The binder, an antibody Fv, covers a largely helical surface of coenzyme PQQ synthesis protein D (PqqD) from Shimia, where hydrophobic and acidic side chains lie between two short loops. All structures and outcomes here are computed predictions, and none is an experimental measurement.

Target sequence, possibly one domain of the protein: MKNVGYQNASLCWQAARECSVETNSKGAILTERACGTRHYLNATAAIVYLLCDKCHSTEDIAGFIAEQFSLENLPIDDVQGALDQLQAKGLIQRG

Starting design: VH: QVQLKESGPGLVAPSQSLSITCTVSGFSHTWYADHWVRQPPGKGLEWLGVIFTKGLTFYNSALMSRVSISKDNSKSQVFLKMKSLQTDDTAMYYCAREQMPGRGGRAAFEYWGQGTSVTVSS VL: QAVVTQESALTTSPGETVTLTCRSSTGAVTTANGVNWVQEKPDHLFTGLIGGTSKRFPGVPARFSGSLIGDKAALTITGAQTEDEAIYFCALLYNRQWVFGGGTKLTVL

Modelled complex:
């Protein structure tokens, strides 16, 4: 459980590029506004991407997903994997 | 103080579509969610869905083929759209604001609008 | 689909303590269900009271408290007042979806 007064903004994830987002049952399609490049995200990566809002650390994202999806265990490895993929594509960055 | 106001069509014919707008003001957080809830006459509450700040949505699975929630952050507006209305869709429709979801618990239904009445009748 | 069950009606008197309960068809209610309590007054005036099982929202009178008792969520009004006469709903989170109980009509006589 994190103390609200101790949240470090540099630990939070945010979008690194401006993209439009089209969601569907299988995930999302991101289109970069600058160049029109399209990125296809599976369902997990799409949810993680939409939580990269300057307000969530890795742990915050995992905690939110565990609560929202009624998971018994924190999905930290799946979330980290999705973050790694998004970061490798240049779509997100640390604050 | 967070304030919400719903605006909708009032009367809709069967088989037509519904569009309702929730305008939200007075908020100070960048992480939040807006819920849609309805109450048929003389009945309880039914949750319709939620949209989070960056557009992540979840829906009542019994209704998800007919319900769509979207938003326009530049106008601080959230939109509910429903297709294929029938008379049992007659209800008061409400938006509710959740500040800081998952930070210190869920405050899903903290702030409510006054509601807008929708009647589905020929 | 999960069903959330509440007492249909309860009667209390000013100054008395009353407890409303909220039961889940899927098992014991836990903090993972994110329990919210909402008050409805005439005409269609909805006000949030409690979220996250026990966290009272700002401006809600201290006589309202939320807890888990046995397998149920509970809303306790310690020292009920006549203005507390209302319908009370609980809501529980299940796998991305919120489900409301049927509501309890509280009469304060």
């Amino acid at each position: 459980m994190k103390n609200v007064g101790y949240q470090n903004a540099s630990l939070c994830w945010q979008a690194a590029r401006e993209c439009s987002v089209e969601t569907n049952s299988k995930g999302a399609i991101l289109t970069e506004r600058a160049c029109g490049t399209r990125h296809y995200l599976n369902a997990t990566a799409a949810i993680v991407y939409l939580l990269c809002d300057k307000c969530h650390s890795t742990e915050d994202i995992a905690g939110f997903i565990a609560e929202q999806f009624s998971l018994e265990n924190l999905p930290i490895d799946d979330v980290q994997g999705a973050l790694d993929q998004l970061q490798a594509k240049g779509l997100i960055q640390r604050g | 103080q967070v304030q919400l106001k719903e605006s909708g069509p009032g009367l809709v014919a069967p088989s037509q579509s519904l569009s309702i707008t929730c305008t939200v003001s007075g908020f100070s957080h960048t992480w939040y969610a807006d819920h849609w809830v309805r109450q048929p006459p003389g009945k309880g509450l039914e949750w319709l869905g939620v949209i989070f700040t960056k557009g992540l949505t979840f829906y009542n699975s019994a209704l998800m083929s007919r319900v769509s929630i979207s938003k326009d952050n530049s106008k601080s507006q959230v939109f509910l759209k429903m297709k294929s209305l029938q008379t049992d869709d007659t209800a008061m429709y409400y938006c509710a604001r959740e500040q800081m979801p998952g930070r210190g618990g869920r405050a899903a239904f903290e702030y409510w609008g006054q509601g807008t009445s929708v009647t589905v009748s020929s | 689909q999960a069903v959330v069950t509440q007492e249909s009606a309860l009667t209390t008197s000013p100054g008395e303590t009353v407890t409303l309960t909220c039961r889940s068809s899927t098992g014991a209610v836990t903090t993972a269900n994110g329990v919210n309590w909402v008050q409805e007054k005439p005409d269609h005036l909805f006000t949030g009271l409690i979220g996250g099982t026990s966290k009272r929202f700002p401006g809600v009178p201290a006589r309202f408290s939320g807890s888990l008792i046995g397998d149920k969520a509970a809303l306790t009004i310690t020292g009920a007042q006549t203005e507390d006469e209302a319908i009370y709903f609980c809501a529980l989170l299940y796998n991305r979806q919120w489900v409301f109980g049927g509501g309890t009509k509280l009469t304060v006589l």

Numbering runs sequentially along each chain, without an antibody scheme. Each variant is built on and compared with the incumbent, the best design so far.

At the outset, heavy-chain W31, F52, L56 and F58 cover a target patch that includes I47, L50, L51, F64 and F69. Heavy-chain R103 forms a salt bridge with target D60, while the light-chain CDR3 lies along target residues E67 to S70.

## Variant 1

Heavy-chain G102→L with light-chain L93→I and R96→G is predicted to bind much more weakly. Light-chain G96 keeps the backbone hydrogen bond to target Q68 but has no side chain to lay against Q68 and F69. Light-chain I93 moves from target E67 to Q68 and S70, and heavy-chain L102 reaches target H56. The binder shifts, and heavy-chain R103 loses its hydrogen bond to the target C55 backbone.

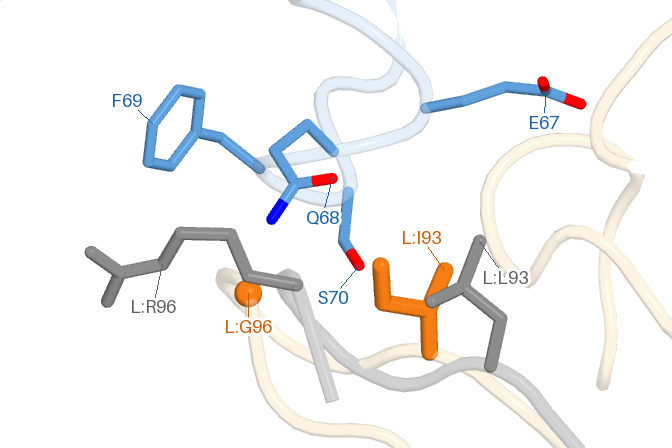
Light-chain L93→I and R96→G beside target E67 to S70, with old side chains gray, new ones orange and target residues blue. Here and below, any dashes link polar atoms that lie close in one sampled model; the discussion ignores those that don't recur across predictions.

## Variant 2

Combining heavy-chain F52→Y and F58→I with light-chain L93→V and Y94→R is predicted to be severely damaging. The new hydroxyl on heavy-chain Y52 comes with a hydrogen bond to target Q68, but I58 gives up most of the old ring's contact with target Q68 and F69. Neither new light-chain residue engages steadily. The binder repositions, and light-chain N95 and R96 lose their backbone hydrogen bonds, which probably outweighs the gain.

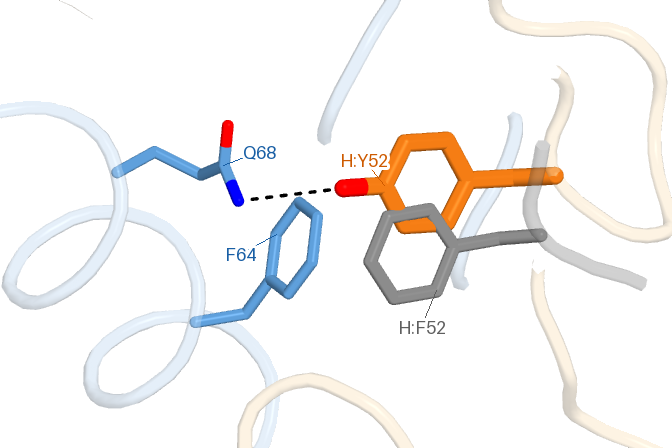
Heavy-chain F52→Y with target F64 and Q68.

## Variant 3

With light-chain G34→Y alone, the design is predicted to bind more weakly. The tyrosine rests against target E67, where glycine made no lasting contact. That added contact does not explain the decline.

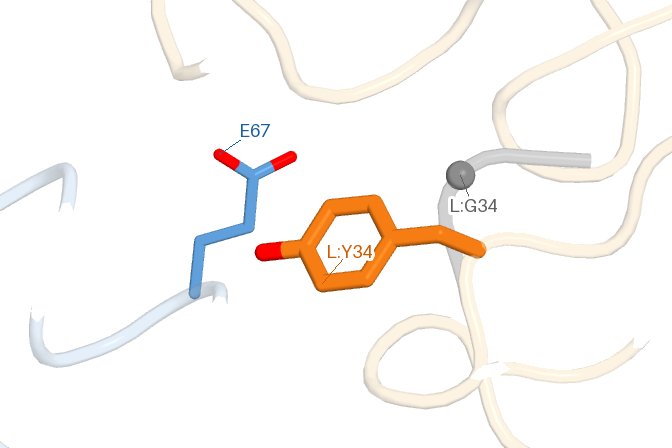
Light-chain G34→Y beside target E67.

## Variant 4

Heavy-chain F52→Y, L56→Y and R103→Y together are predicted to be highly damaging. The binder cannot be placed reliably, so its new contacts are unknown. Tyrosine lacks the charge that paired with target D60, and may fit poorly where leucine nestled among target I47, L50 and F64.

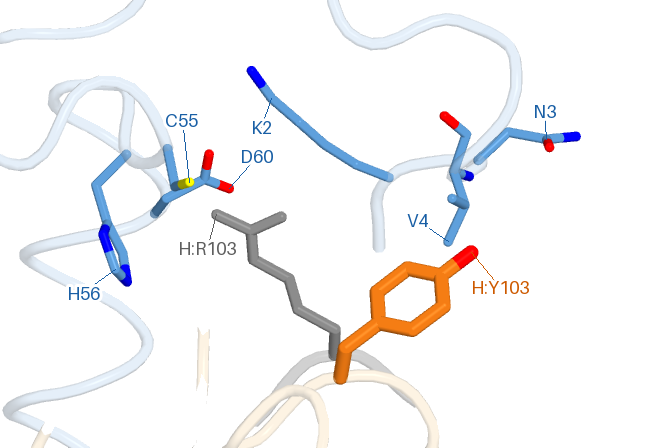
Heavy-chain R103→Y, laid onto the earlier pose, with target residues including C55, H56 and D60.

## Variant 5

A design carrying heavy-chain G102→L and R103→N plus light-chain R96→S is predicted to bind more weakly. Light-chain S96 adds hydrogen bonds to target Q68 but leaves F69, and heavy-chain L102 only grazes target V4. Short, neutral heavy-chain N103 loses both the salt bridge to target D60 and the bond to the C55 backbone. The extra bonds to Q68 apparently cannot compensate.

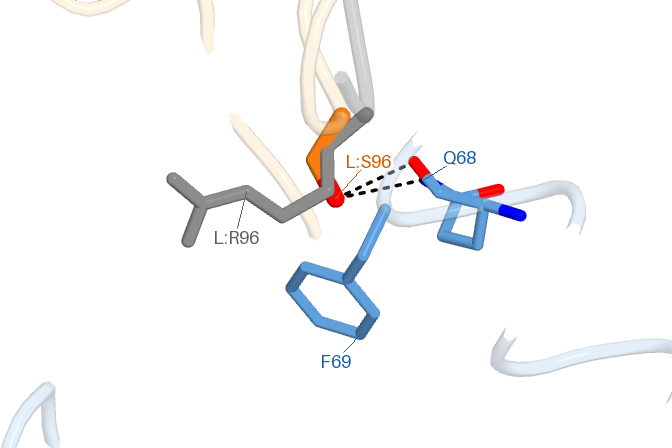
Light-chain R96→S with target Q68 and F69.

## Variant 6

Heavy-chain T30→P, G55→A and R103→G, together with light-chain L93→S, are predicted to bind far more weakly. No dependable binding arrangement emerges. The first two positions only brushed the target, whereas the last two held target D60 and E67, respectively. Removing those long side chains is a plausible cause, although proline and alanine could also strain their loops.

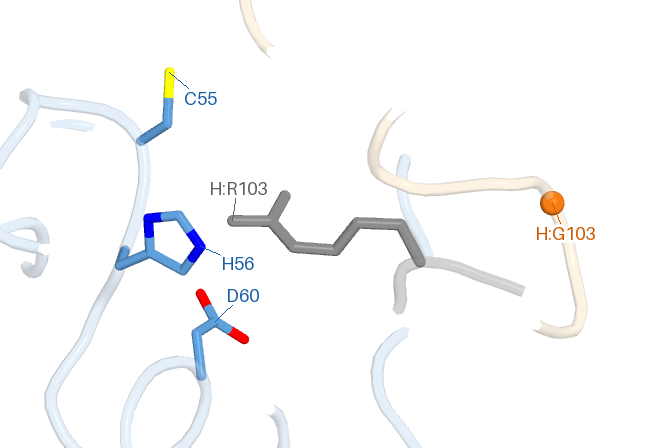
Heavy-chain R103→G, laid onto the earlier pose, with target C55, H56 and D60.

## Variant 7

The heavy-chain set G55→I, L56→G and R103→N is predicted to be very damaging. The binder's position is again uncertain. Glycine removes the leucine that covered target I47, L50 and F64, and asparagine cannot form a salt bridge with target D60. Variant 5 retains a defined position with the same asparagine, suggesting that the CDR2 substitutions add to the harm.

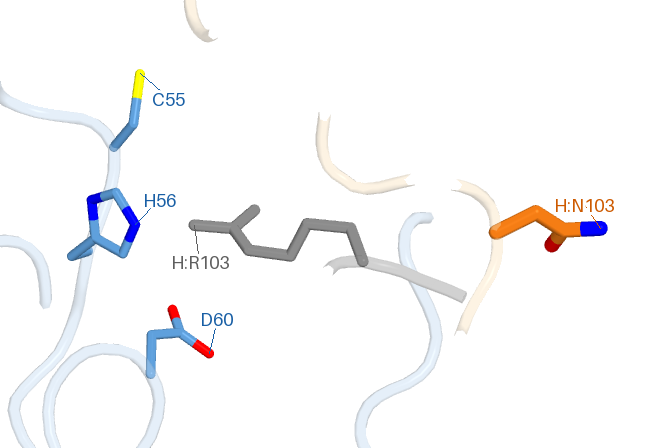
Heavy-chain R103→N, laid onto the earlier pose, with target C55, H56 and D60.

## Variant 8

With heavy-chain K54→R, L56→V and G102→W, the Fv is predicted to bind much more weakly. No trustworthy complex results. The original lysine lay against target L50 and D53 and hydrogen-bonded to the C52 backbone. Arginine keeps its charge but changes its shape, valine shortens the reach into the hydrophobic patch, and tryptophan may crowd CDR3. Their effects cannot be separated.

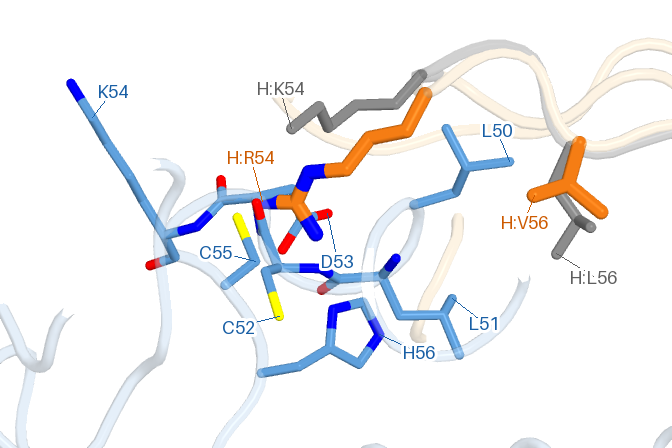
Heavy-chain K54→R and L56→V, laid onto the earlier pose, with target residues L50 to H56.

## Variant 9

Heavy-chain R106→E on its own is predicted to be damaging. Arginine lay against target E67 and hydrogen-bonded to Q68. Glutamate still touches E67 but loses that bond and brings two negative charges together, and both effects probably contribute.

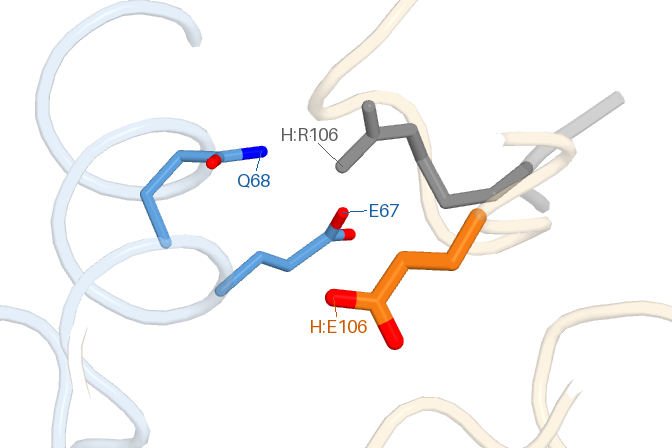
Heavy-chain R106→E beside target E67 and Q68.

## Variant 10

Heavy-chain M100→L with light-chain A32→I, G34→Y and F57→N is predicted to bind more tightly, and becomes the incumbent. None of these positions previously made steady contact. Now light-chain I32 meets target S70 and E72, Y34 meets target E67, and N95 gains target F69. Heavy-chain L100 and light-chain N57 remain off the target. Heavy-chain R106 stops packing against target E67, while heavy-chain E98 comes near that like charge.

Broader light-chain coverage may explain the gain. Since the tyrosine alone is unfavorable in variant 3, the improvement needs at least one of its companions.

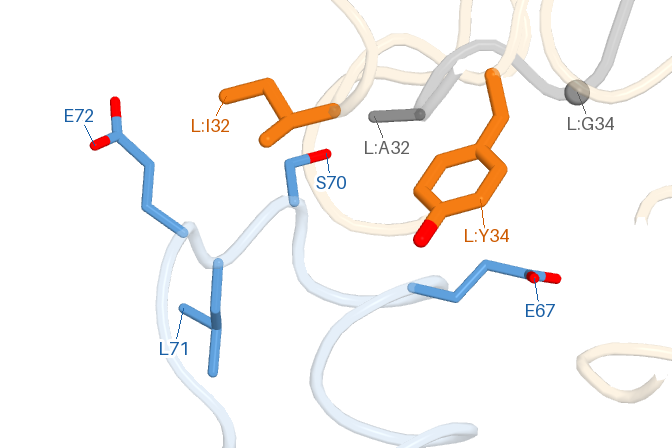
Light-chain A32→I and G34→Y with target E67, S70, L71 and E72.

## Variant 11

Introducing heavy-chain G102→A with light-chain Y34→A and R96→Y is predicted to be strongly damaging. Light-chain Y96 preserves the contacts with target Q68 and F69, but A34 scarcely reaches target E67. Heavy-chain A102 loses the backbone hydrogen bond that glycine makes to E67 in the incumbent. The binder shifts, and heavy-chain W31 and L56 leave target F64, suggesting that changes around E67 can disturb the hydrophobic patch too.

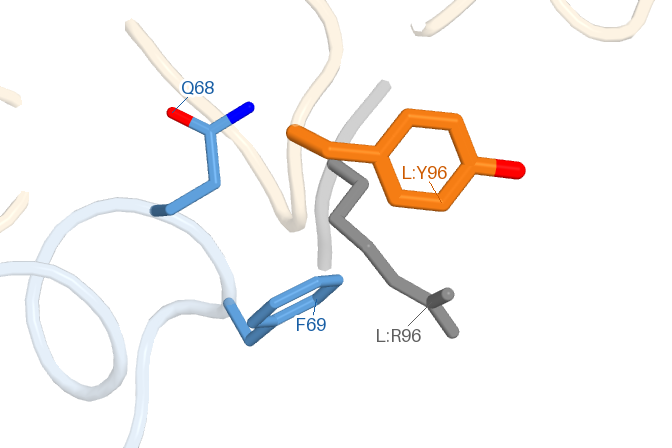
Light-chain R96→Y with target Q68 and F69.

## Variant 12

The heavy-chain combination K54→P, G102→R and R103→Q is predicted to bind more weakly. Proline keeps target L50 but loses D53. Neither heavy-chain R102 nor Q103 holds the target, so the bonds to target E67, C55 and D60 disappear. An arginine one position earlier does not recreate the salt bridge, which suggests that the charge needs precise placement.

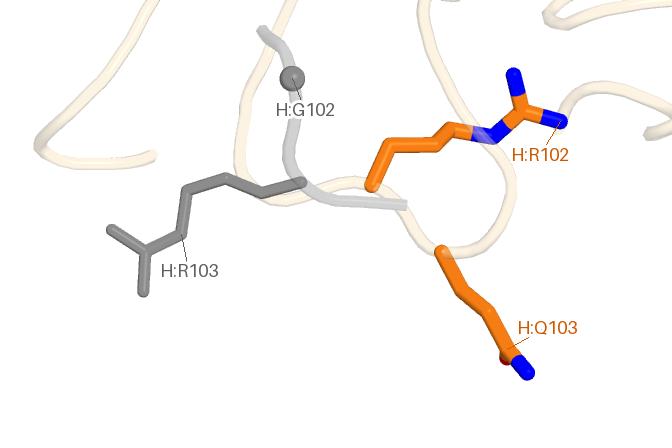
Heavy-chain R103→Q and G102→R, with the old binder laid onto the new pose and no target residue close enough to draw.

## Variant 13

By itself, heavy-chain W31→S is predicted to bind far more weakly. Tryptophan covered target L51, H56 and F64, whereas serine hydrogen-bonds to target D53 and touches C55. The binder moves: heavy-chain P101 reaches target C55 and D60, but F58 leaves target I47 and G102 loses its bond to target E67. In this setting, a small polar side chain seems a poor exchange for the broad ring.

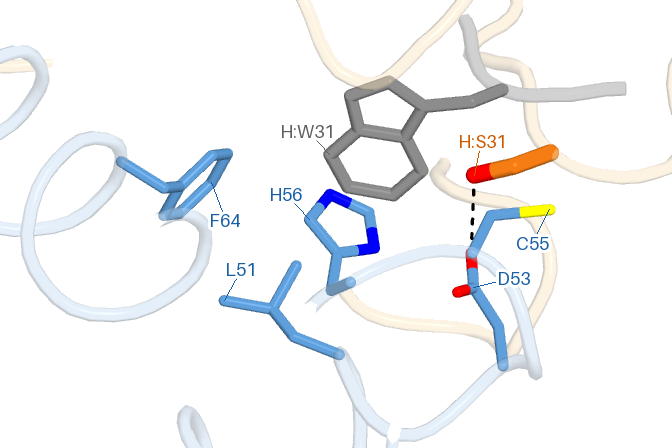
Heavy-chain W31→S with target L51, D53, C55, H56 and F64.

## Variant 14

Heavy-chain W31→S, Y32→H and A108→N together are predicted to be advantageous, and all are carried forward. The serine again meets target D53 and C55, and the histidine makes no steady contact. The asparagine adds a hydrogen bond to target E67, where its neutral amide can donate without charge repulsion, although heavy-chain G102 loses its own bond there. Heavy-chain F58 moves from target I47 to F64. Heavy-chain P101 also reaches target F64 and makes a backbone hydrogen bond to H56.

These contacts may replace what tryptophan supplied. Comparison with variant 13 shows that one or both companion substitutions reverse the outcome, but not which.

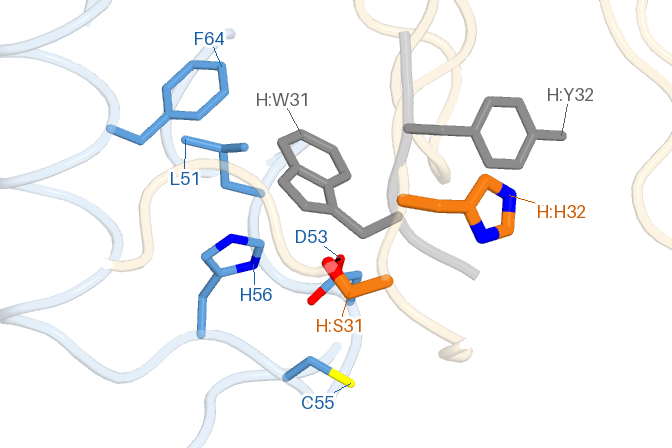
Heavy-chain W31→S and Y32→H with target L51, D53, C55, H56 and F64.

## Variant 15

With heavy-chain A33→G alone, the design is predicted to bind more tightly and takes over as incumbent. Neither residue touches the target consistently, so contacts offer no explanation. Losing the methyl group may give neighboring loops room to settle.

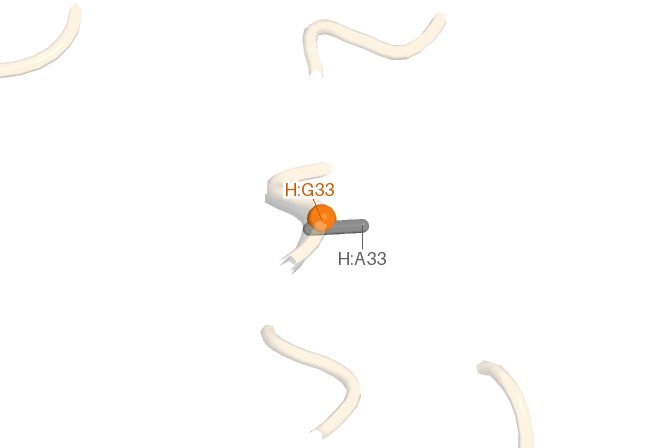
Heavy-chain A33→G, with no target residue close enough to draw.

## Variant 16

Heavy-chain S31→N and F52→M with light-chain Y34→N and N95→M are predicted to be highly damaging. Heavy-chain N31 switches its hydrogen bond from target D53 to H56, while M52 stays on target F64. Light-chain N34 adds a bond to target E67, and M95 touches target F69 while keeping the backbone bond to S70. These contacts do not account for so large a decline, though exchanging two aromatic rings for smaller side chains may loosen the fit.

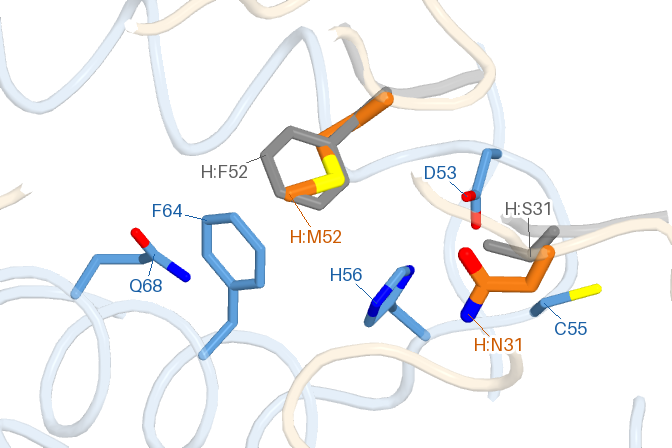
Heavy-chain S31→N and F52→M with target D53, C55, H56, F64 and Q68.

## The overall best and its interface

Variant 15 is the best design, predicted to bind much more tightly than the start, with a confidently modelled interface. It carries heavy-chain W31→S, Y32→H, A33→G, M100→L and A108→N, and light-chain A32→I, G34→Y and F57→N.

Final sequence: VH: QVQLKESGPGLVAPSQSLSITCTVSGFSHTSHGDHWVRQPPGKGLEWLGVIFTKGLTFYNSALMSRVSISKDNSKSQVFLKMKSLQTDDTAMYYCAREQLPGRGGRANFEYWGQGTSVTVSS VL: QAVVTQESALTTSPGETVTLTCRSSTGAVTTINYVNWVQEKPDHLFTGLIGGTSKRNPGVPARFSGSLIGDKAALTITGAQTEDEAIYFCALLYNRQWVFGGGTKLTVL

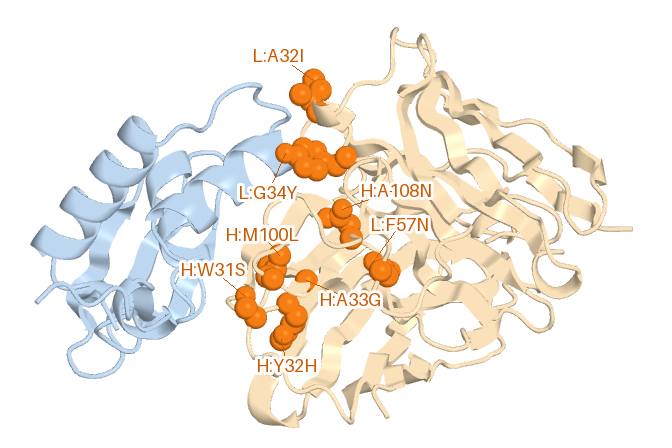
The final complex, with the target pale blue, the binder pale orange and side chains that differ from the start as orange spheres.

The predictions favor hydrophobic cover over target I47, L50 and F64, supplied by heavy-chain L56 and aromatic F52 and F58. They favor a long positive side chain, heavy-chain R103, at target D60, and keeping heavy-chain G102 and K54. Every replacement at these positions fares worse, though always alongside other substitutions.

Along target Q68 to S70, the favored arrangement keeps the backbone hydrogen bonds of light-chain N95 and R96, with the arginine's long side chain lying on target Q68 and F69. Target E67 suits packing from light-chain Y34 and L93 and a neutral donor, heavy-chain N108. Added negative charge at heavy-chain position 106 is disfavored, although nearby heavy-chain E98 remains in the best design.

Off the interface, glycine is preferred to alanine at heavy-chain position 33. Heavy-chain S31, facing target D53 and C55, and light-chain Y34 are favored only with their accompanying substitutions, so the predictions argue against introducing either alone.